Client: My target is a gammaproteobacterial cyclic-phosphate processing Receiver domain-containing protein, possibly just one domain of it. Which site does my minibinder cover?

Target: MTQLIAIREDDERRTQAMRLILKQKQPECLQAFFDNAPEMIAWLKNNLSSVTLISLDHDLGPNREKKGEVFDPGIGREVVDFLVSQRPICPVIIHTTNPQGGEGMKWALEEGGWQHETVIPFQDIEWIEGLWIRKVLELGKGEGEGV

Starting binder: QSRRAELRKAIKKLSLEISEEFYEMMNILNEMYDEAKKNGDKEGMAEIDAMMIELQDLYSEMDRALREAVRALQ

The predicted pose of the binder on its target:
Amino acid sequence: MTQLIAIREDDERRTQAMRLILKQKQPECLQAFFDNAPEMIAWLKNNLSSVTLISLDHDLGPNREKKGEVFDPGIGREVVDFLVSQRPICPVIIHTTNPQGGEGMKWALEEGGWQHETVIPFQDIEWIEGLWIRKVLELGKGEGEGV
Amino acid sequence: QSRRAELRKAIKKLSLEISEEFYEMMNILNEMYDEAKKNGDKEGMAEIDAMMIELQDLYSEMDRALREAVRALQ
Repeated sequence: MTQLIAIREDDERRTQAMRLILKQKQPECLQAFFDNAPEMIAWLKNNLSSVTLISLDHDLGPNREKKGEVFDPGIGREVVDFLVSQRPICPVIIHTTNPQGGEGMKWALEEGGWQHETVIPFQDIEWIEGLWIRKVLELGKGEGEGV
Repeated sequence: QSRRAELRKAIKKLSLEISEEFYEMMNILNEMYDEAKKNGDKEGMAEIDAMMIELQDLYSEMDRALREAVRALQ
């Protein structure tokens, strides 16, 4: 079965790191990247049945620089709200630095019957090359083994 | 039924409190890492990376347990 990962991330350094580590560890995996919720939802409406893994951040759109505070009104939650209106078809990784937003996404996915796991980002991209890719491989193997 | 819903709500509240603590601990470790990097302390950077990984694994185990508890109260 062809692996297709759909990722919502607006940080170019993170997306470059994700592309690179996926090419190294899962070169057969097709990748779809989105930097906003409306485009991702539109694409998912036509492609969801082919997706084997989803990874979502919560804080999206233009970051507003406020000293000591970054706030994004929960664009990641919009994708989750769409997903839970659908039948569960694949695992979801939540990769956010916002604990309140992440909790909202987590319990919505849980109530919707979707398998999900949280990866807490740390450092610049080190979490992608370690924890994130480890979780991607773990969840993809479960789907690929046909269990 | 009403008692199960109250317990599910309490577990979700606990889950948020635990998440906030883990995110704060990760922020502290991230600051310690940045200081070690400024000082050229490569051994310290590696130790802090290992602690972040262990903390994430602990969070994942606790998160799964809380989700299982909510499912058991359906």

Consultant: A surface of helices, strands and loops between target Thr96 and Lys135. Residues numbered 96 and above are the target's; lower numbers are the binder's. All structures and binding effects here are computed, with no experimental test. Each design is compared with the reference, the best so far, and only an improvement carries forward.

Client: What's the binding outcome of Ser15Gly/Tyr23Glu/Arg67Gln?

Consultant: A large predicted reduction. In the binder's first helix, Gly15 loses serine's hydrogen bonds to Glu103 and Lys106, and Glu23 loses tyrosine's bond to the Thr96 backbone and its packing against Ile120. In the second, Gln67 gives up the Glu117 salt bridge. Glycine also tends to destabilise helices, but the blame can't be apportioned.

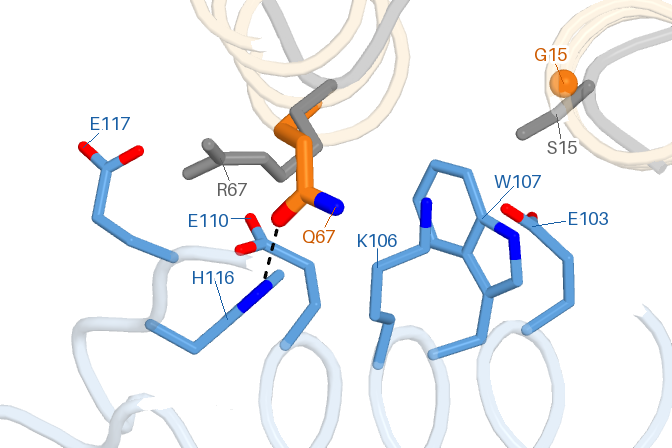
Arg67Gln and Ser15Gly near target Glu103, Lys106, Trp107 and Glu117, with old side chains gray, new ones orange and target residues blue. In every panel, a dashed line is a polar contact in that particular model; some don't hold up in repeat predictions, and the text doesn't count them.

Client: Is Met52Gln an upgrade or a downgrade?

Consultant: A predicted upgrade, and the new reference. This second-helix position still rests against Phe122, and the amide adds a hydrogen bond to Gln123, although Asn30 loses one there. A polar tip plausibly suits this partly polar loop.

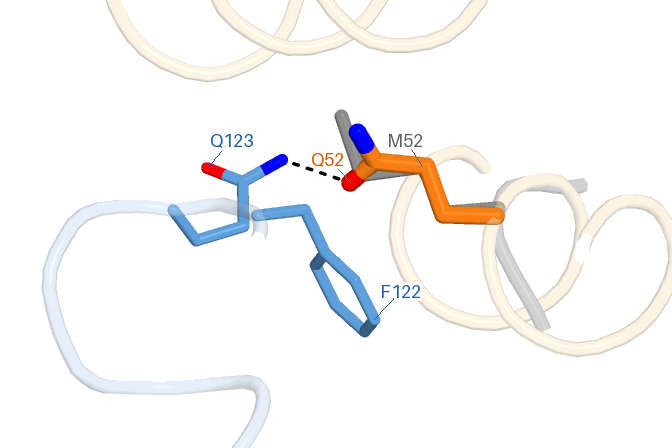
Met52Gln beside target Phe122 and Gln123.

Client: Lys12Arg/Phe22Trp/Arg67Trp: keep or toss?

Consultant: Toss; predicted binding worsens. Trp22 gains packing against Ile120 and Trp67 reaches Lys106, but the reference's salt bridges from Lys12 to Glu111 and from Arg67 to Glu110 and Glu117 disappear. The added bulk may not repay those losses.

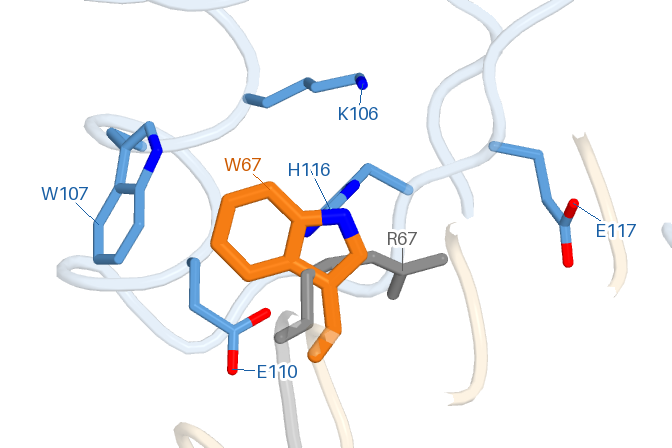
Arg67Trp near target Trp107, Glu110 and Glu117.

Client: How does Ser19Asn/Tyr23Ile/Val70Glu alter recognition of the target?

Consultant: Predicted recognition is unchanged. Asn19 loses the hydrogen bond to Glu103, and Ile23 the one to Thr96, while retaining hydrophobic contact with Pro99 and Ile120. Glu70 still lies against Trp107, though close to the like charge of Glu110. The retained packing may be enough.

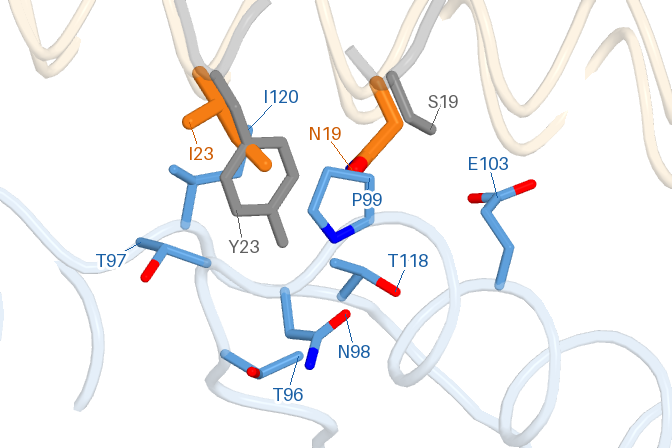
Tyr23Ile and Ser19Asn near target Thr96, Pro99, Glu103 and Ile120.

Client: What comes of Glu20Thr/Gln52Asn/Arg67Asn?

Consultant: No meaningful shift in predicted binding. Thr20 recedes from Pro99, the shorter Asn52 misses Gln123, and Asn67 forms no salt bridges. Asn30 picks up bonds to Gln123, perhaps compensating.

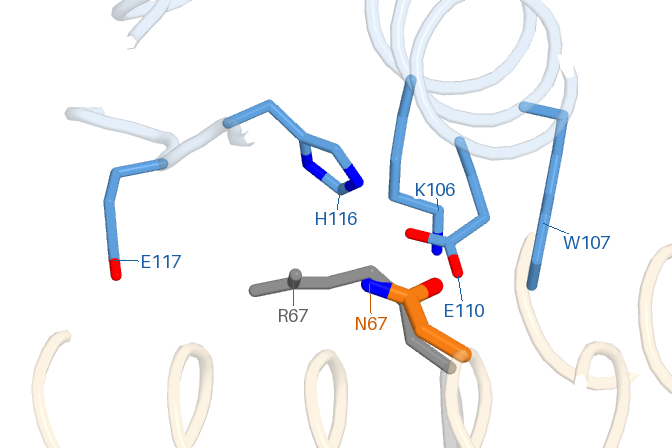
Arg67Asn near target Trp107, Glu110 and Glu117.

Client: Is Tyr23Arg/Gln52Ala/Arg67Gln a step up or down?

Consultant: Neither; a sideways move in the models. Arg23 preserves the Thr96 backbone bond and packs against Pro99 and Ile120, Ala52 retains only Phe122, and Gln67 trades salt bridges for a bond to His116. Since Gln67 is tolerated here, the first design's loss more likely involves Gly15 or Glu23.

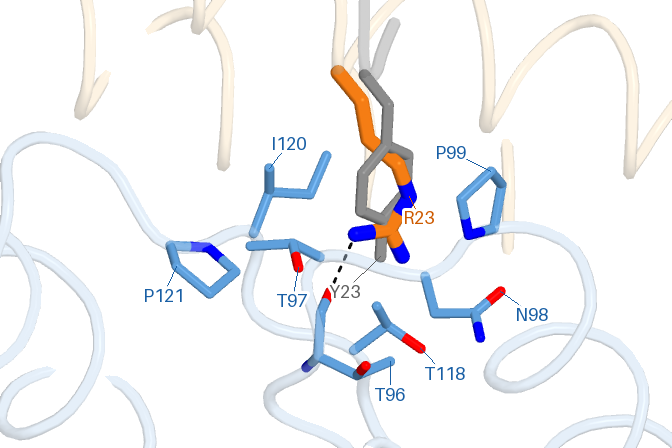
Tyr23Arg near target Thr96, Pro99 and Ile120.

Client: Val70Met: keep or toss?

Consultant: Either, as predicted binding is unaffected, so valine stays. Both hydrophobic side chains touch Trp107, and the longer one finds no new partner.

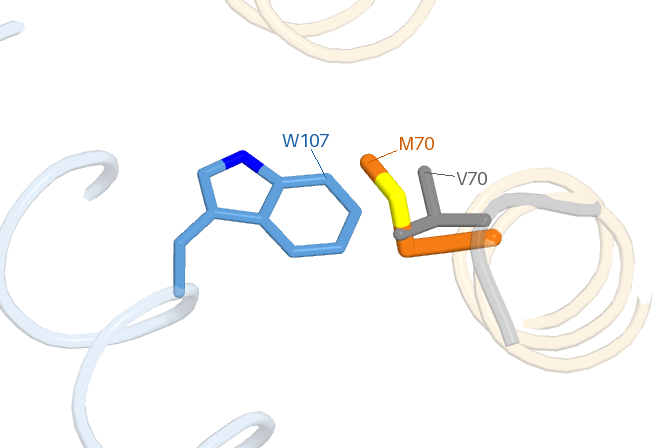
Val70Met beside target Trp107.

Client: What does Leu16Met do to recognition?

Consultant: Nothing appreciable is predicted. Methionine, similarly sized and nonpolar, covers Gln100 and Glu103 as leucine does, and the backbone bond to Glu103 persists.

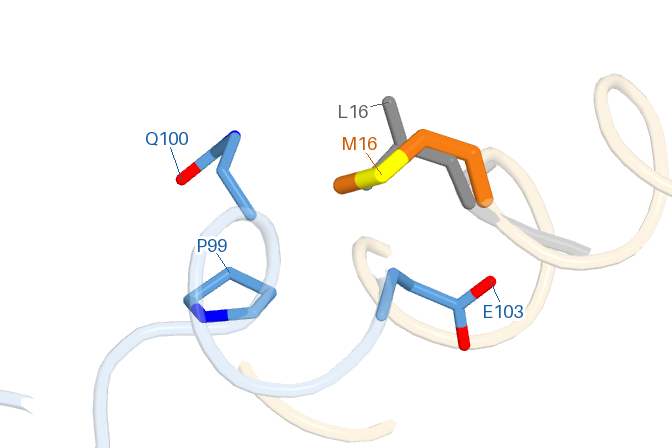
Leu16Met near target Pro99, Gln100 and Glu103.

Client: What's the outcome of Asn30Tyr/Gln52Met/Leu66Met?

Consultant: No real change in predicted binding. Tyr30 exchanges a bond to the Gln123 backbone for packing along Phe122, Gln123 and Asp124, possibly offsetting the Gln123 contact lost at Met52. Position 66 only grazes Trp107 either way.

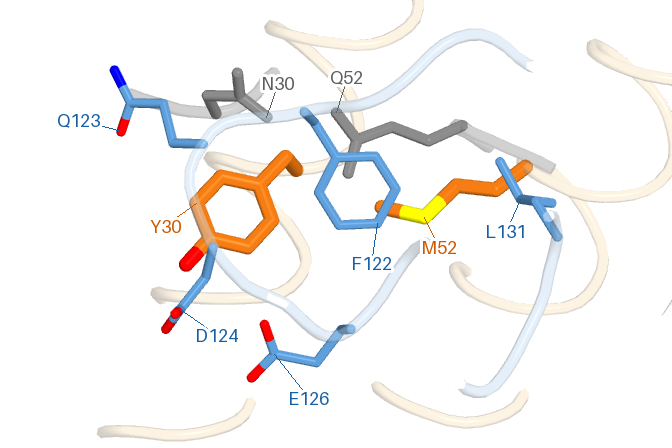
Asn30Tyr and Gln52Met near target Phe122, Gln123 and Asp124.

Client: Met26Trp/Gln56Met/Arg67His: upgrade or downgrade?

Consultant: A predicted downgrade. Trp26 stays against Ile120 and Phe122 and adds a bond to the Pro121 backbone. But Met56 cannot reproduce glutamine's bonds to the Thr118 and Ile120 backbone, and His67 loses both salt bridges. Leaving that backbone unpartnered may contribute, though no replacement is isolated.

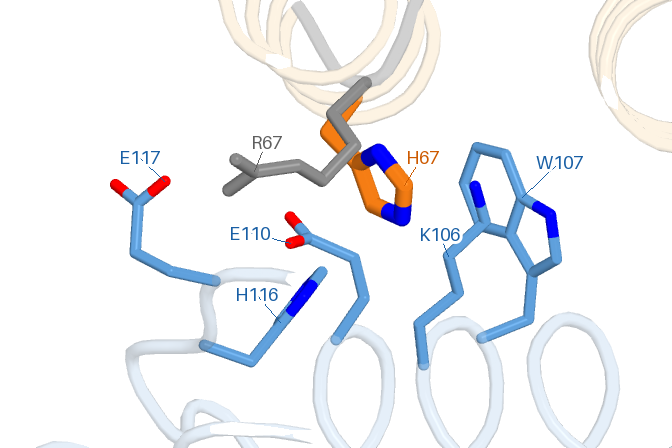
Arg67His near target Trp107, Glu110, His116 and Glu117.

Client: Should I keep Glu20Asp or toss it?

Consultant: Predicted binding is unaffected, so glutamate stays. The shorter aspartate hardly reaches Pro99, suggesting that this contact contributes little.

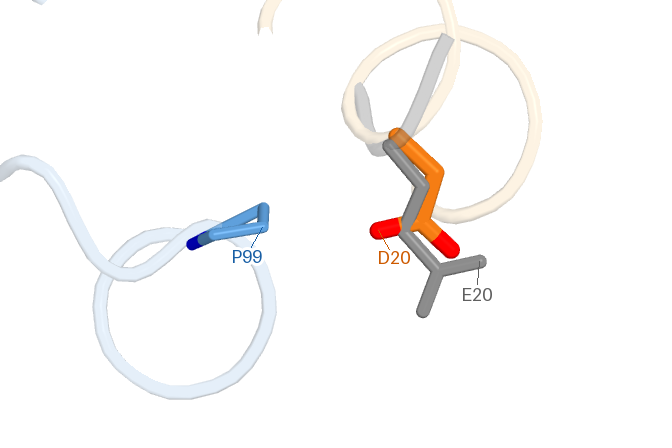
Glu20Asp beside target Pro99.

Client: How does Lys12Val/Tyr23Leu/Arg71Asn affect recognition?

Consultant: It holds steady in the predictions. Val12 keeps Trp107 but loses the Glu111 salt bridge, Leu23 retains just Thr97 and Pro99, and Asn71 meets Glu110 with a hydrogen bond instead of a salt bridge. These charge pairs seem dispensable, perhaps because water competes for them.

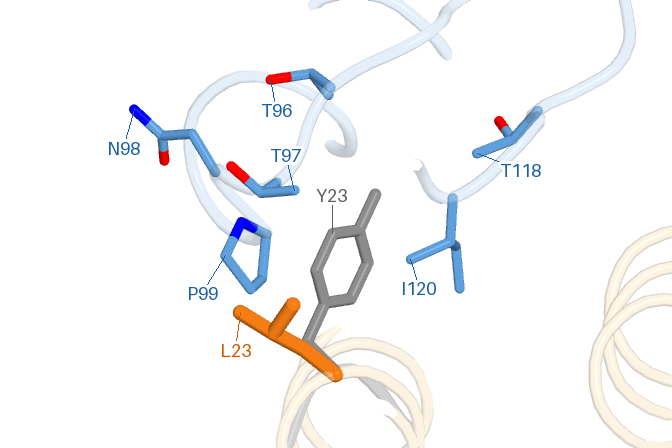
Tyr23Leu near target Thr96, Thr97, Pro99 and Ile120.

Client: What results from Glu20Gly/Ser60Glu/Arg64Asn?

Consultant: No meaningful predicted shift. Glu60 gains a salt bridge to Lys135, which serine scarcely touches, while Gly20 withdraws from Pro99 and position 64 remains distant from Glu117. The new charge pair brings no evident net benefit.

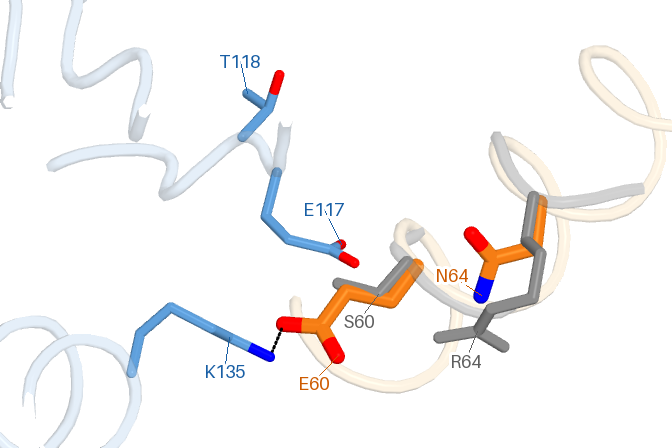
Ser60Glu and Arg64Asn near target Glu117, Thr118 and Lys135.

Client: Is Gln52Tyr/Gln56Ala/Arg67Tyr an upgrade or a downgrade?

Consultant: Neither, by prediction. Ala56 abandons the backbone bonds, but Tyr52 now bonds to the Ile120 backbone and packs against Phe122, Trp127 and Leu131, so it may stand in for Gln56. Tyr67 lies over Lys106, Trp107, Glu110 and His116 without salt bridges.

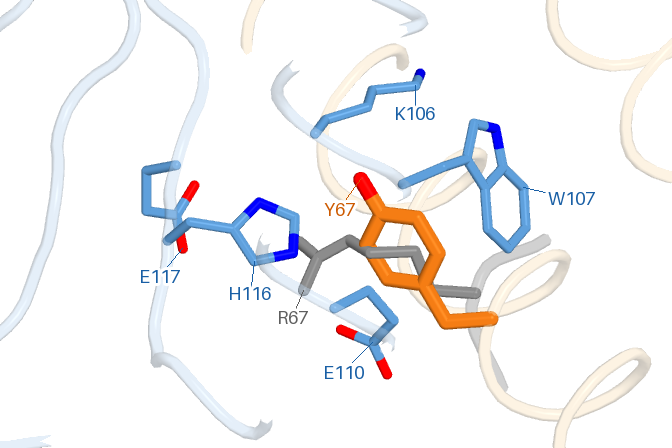
Arg67Tyr near target Lys106, Trp107, Glu110 and His116.

Client: Glu20Asp/Tyr33Phe/Arg67Lys: keep or toss?

Consultant: Expected binding is level, so the reference stands. Asp20 again falls short of Pro99, and Phe33 touches Gln123 without needing a hydroxyl. Lys67 keeps arginine's packing, swapping its salt bridges for a bond to the His116 backbone.

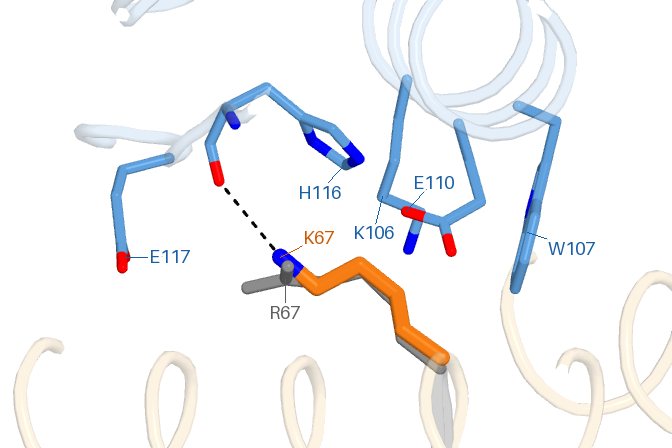
Arg67Lys near target Trp107, Glu110, His116 and Glu117.

Client: How does Tyr23Gln/Gln56Asn/Arg67Ile alter recognition?

Consultant: Predicted recognition improves, making this the reference. Gln23 keeps Thr97 and Pro99 but loses Thr96 and Ile120. Asn56 drops the Thr118 bond, keeps the one to the Ile120 backbone and packs against Ile120 and Leu131. Ile67 covers Trp107, Glu110 and His116 without any charge. A compact hydrophobic group may suit that tryptophan, but the contacts don't clearly explain the gain, and the credit belongs to the set.

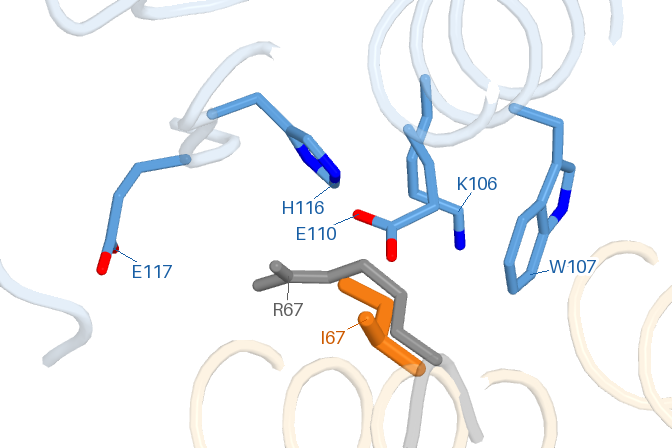
Arg67Ile near target Trp107, Glu110 and His116.

Client: What's the binding outcome of Ser19Lys/Glu20Tyr/Ile67Phe?

Consultant: A predicted reduction. All three larger side chains reach further: Lys19 beyond Glu103 to Pro99 and Ile120, Tyr20 to Gln100, and Phe67 to Lys106. Ser60 loses a bond to Lys135. Crowding is possible, but the contacts don't establish a cause.

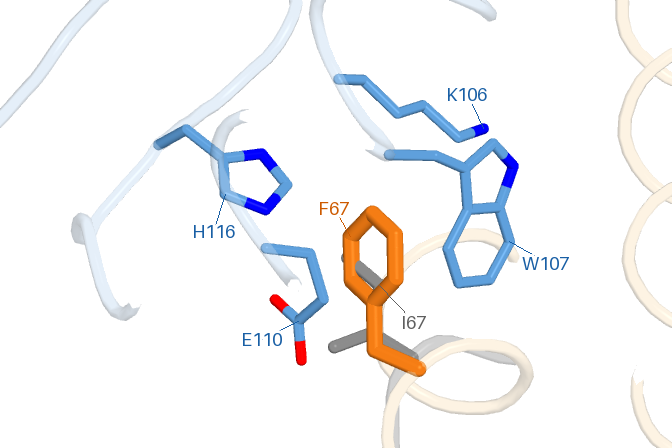
Ile67Phe near target Lys106, Trp107, Glu110 and His116.

Client: Does Gln52Met alone move things up or down?

Consultant: Sideways, in the models, so glutamine stays. Methionine keeps Phe122 and loses Gln123, while Asn30 gains hydrogen bonds to Gln123. The two positions seem able to share that job, so glutamine's earlier advantage appears to depend on context.

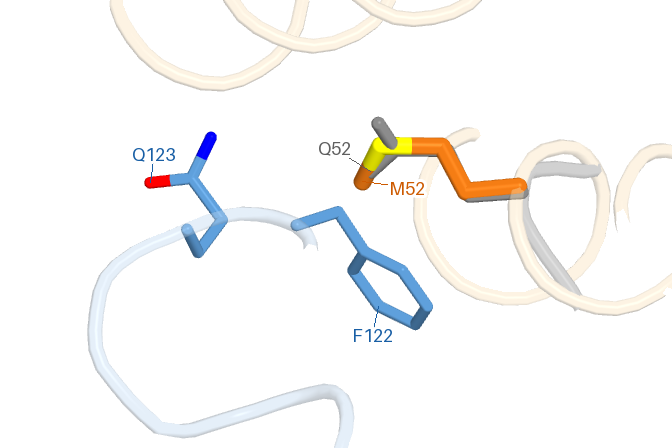
Gln52Met beside target Phe122 and Gln123.

Client: Which design is best overall?

Consultant: The one carrying Tyr23Gln/Met52Gln/Gln56Asn/Arg67Ile. It is predicted to bind far better than the start, with a confidently modelled interface.

Final binder: QSRRAELRKAIKKLSLEISEEFQEMMNILNEMYDEAKKNGDKEGMAEIDAMQIELNDLYSEMDRALIEAVRALQ

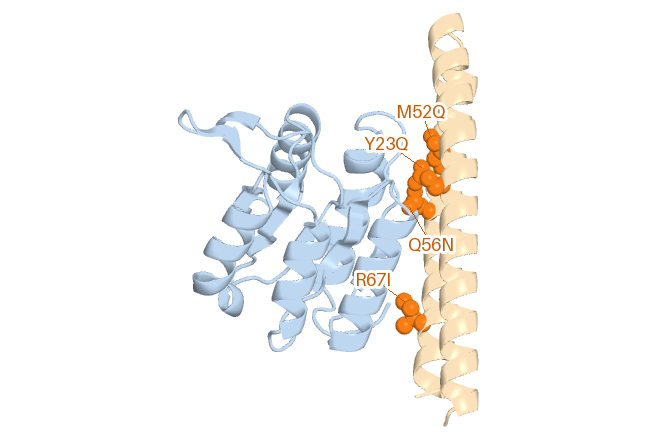
The whole final complex, with the target pale blue, the binder pale orange and side chains that differ from the start as orange spheres.

Client: So what does this target want from a binder?

Consultant: The predictions favor covering its exposed hydrophobic residues while partnering the polar groups nearby. Around Trp107, that means packing from binder positions 12, 67 and 70, with isoleucine at 67 and no need for a positive charge there. Ser15 supplies bonds to Glu103 and Lys106, and Leu16 and Gln23 cover Pro99. Along the strand and loop, the models favor Met26 against Ile120 and Phe122, a hydrogen-bonding side chain such as Asn56 for the Ile120 backbone, and an amide at 52 or 30 for Gln123. Position 20 tolerates shorter residues, and an extra salt bridge at 60 shows no benefit.

Avoid combining Gly15 with Glu23, or removing the Ile120 backbone's partner without a substitute. Be wary of rings at 67, too: tryptophan, histidine and phenylalanine all appear in designs predicted to bind worse, although tyrosine is tolerated. These warnings are inferences from replacements made in combination.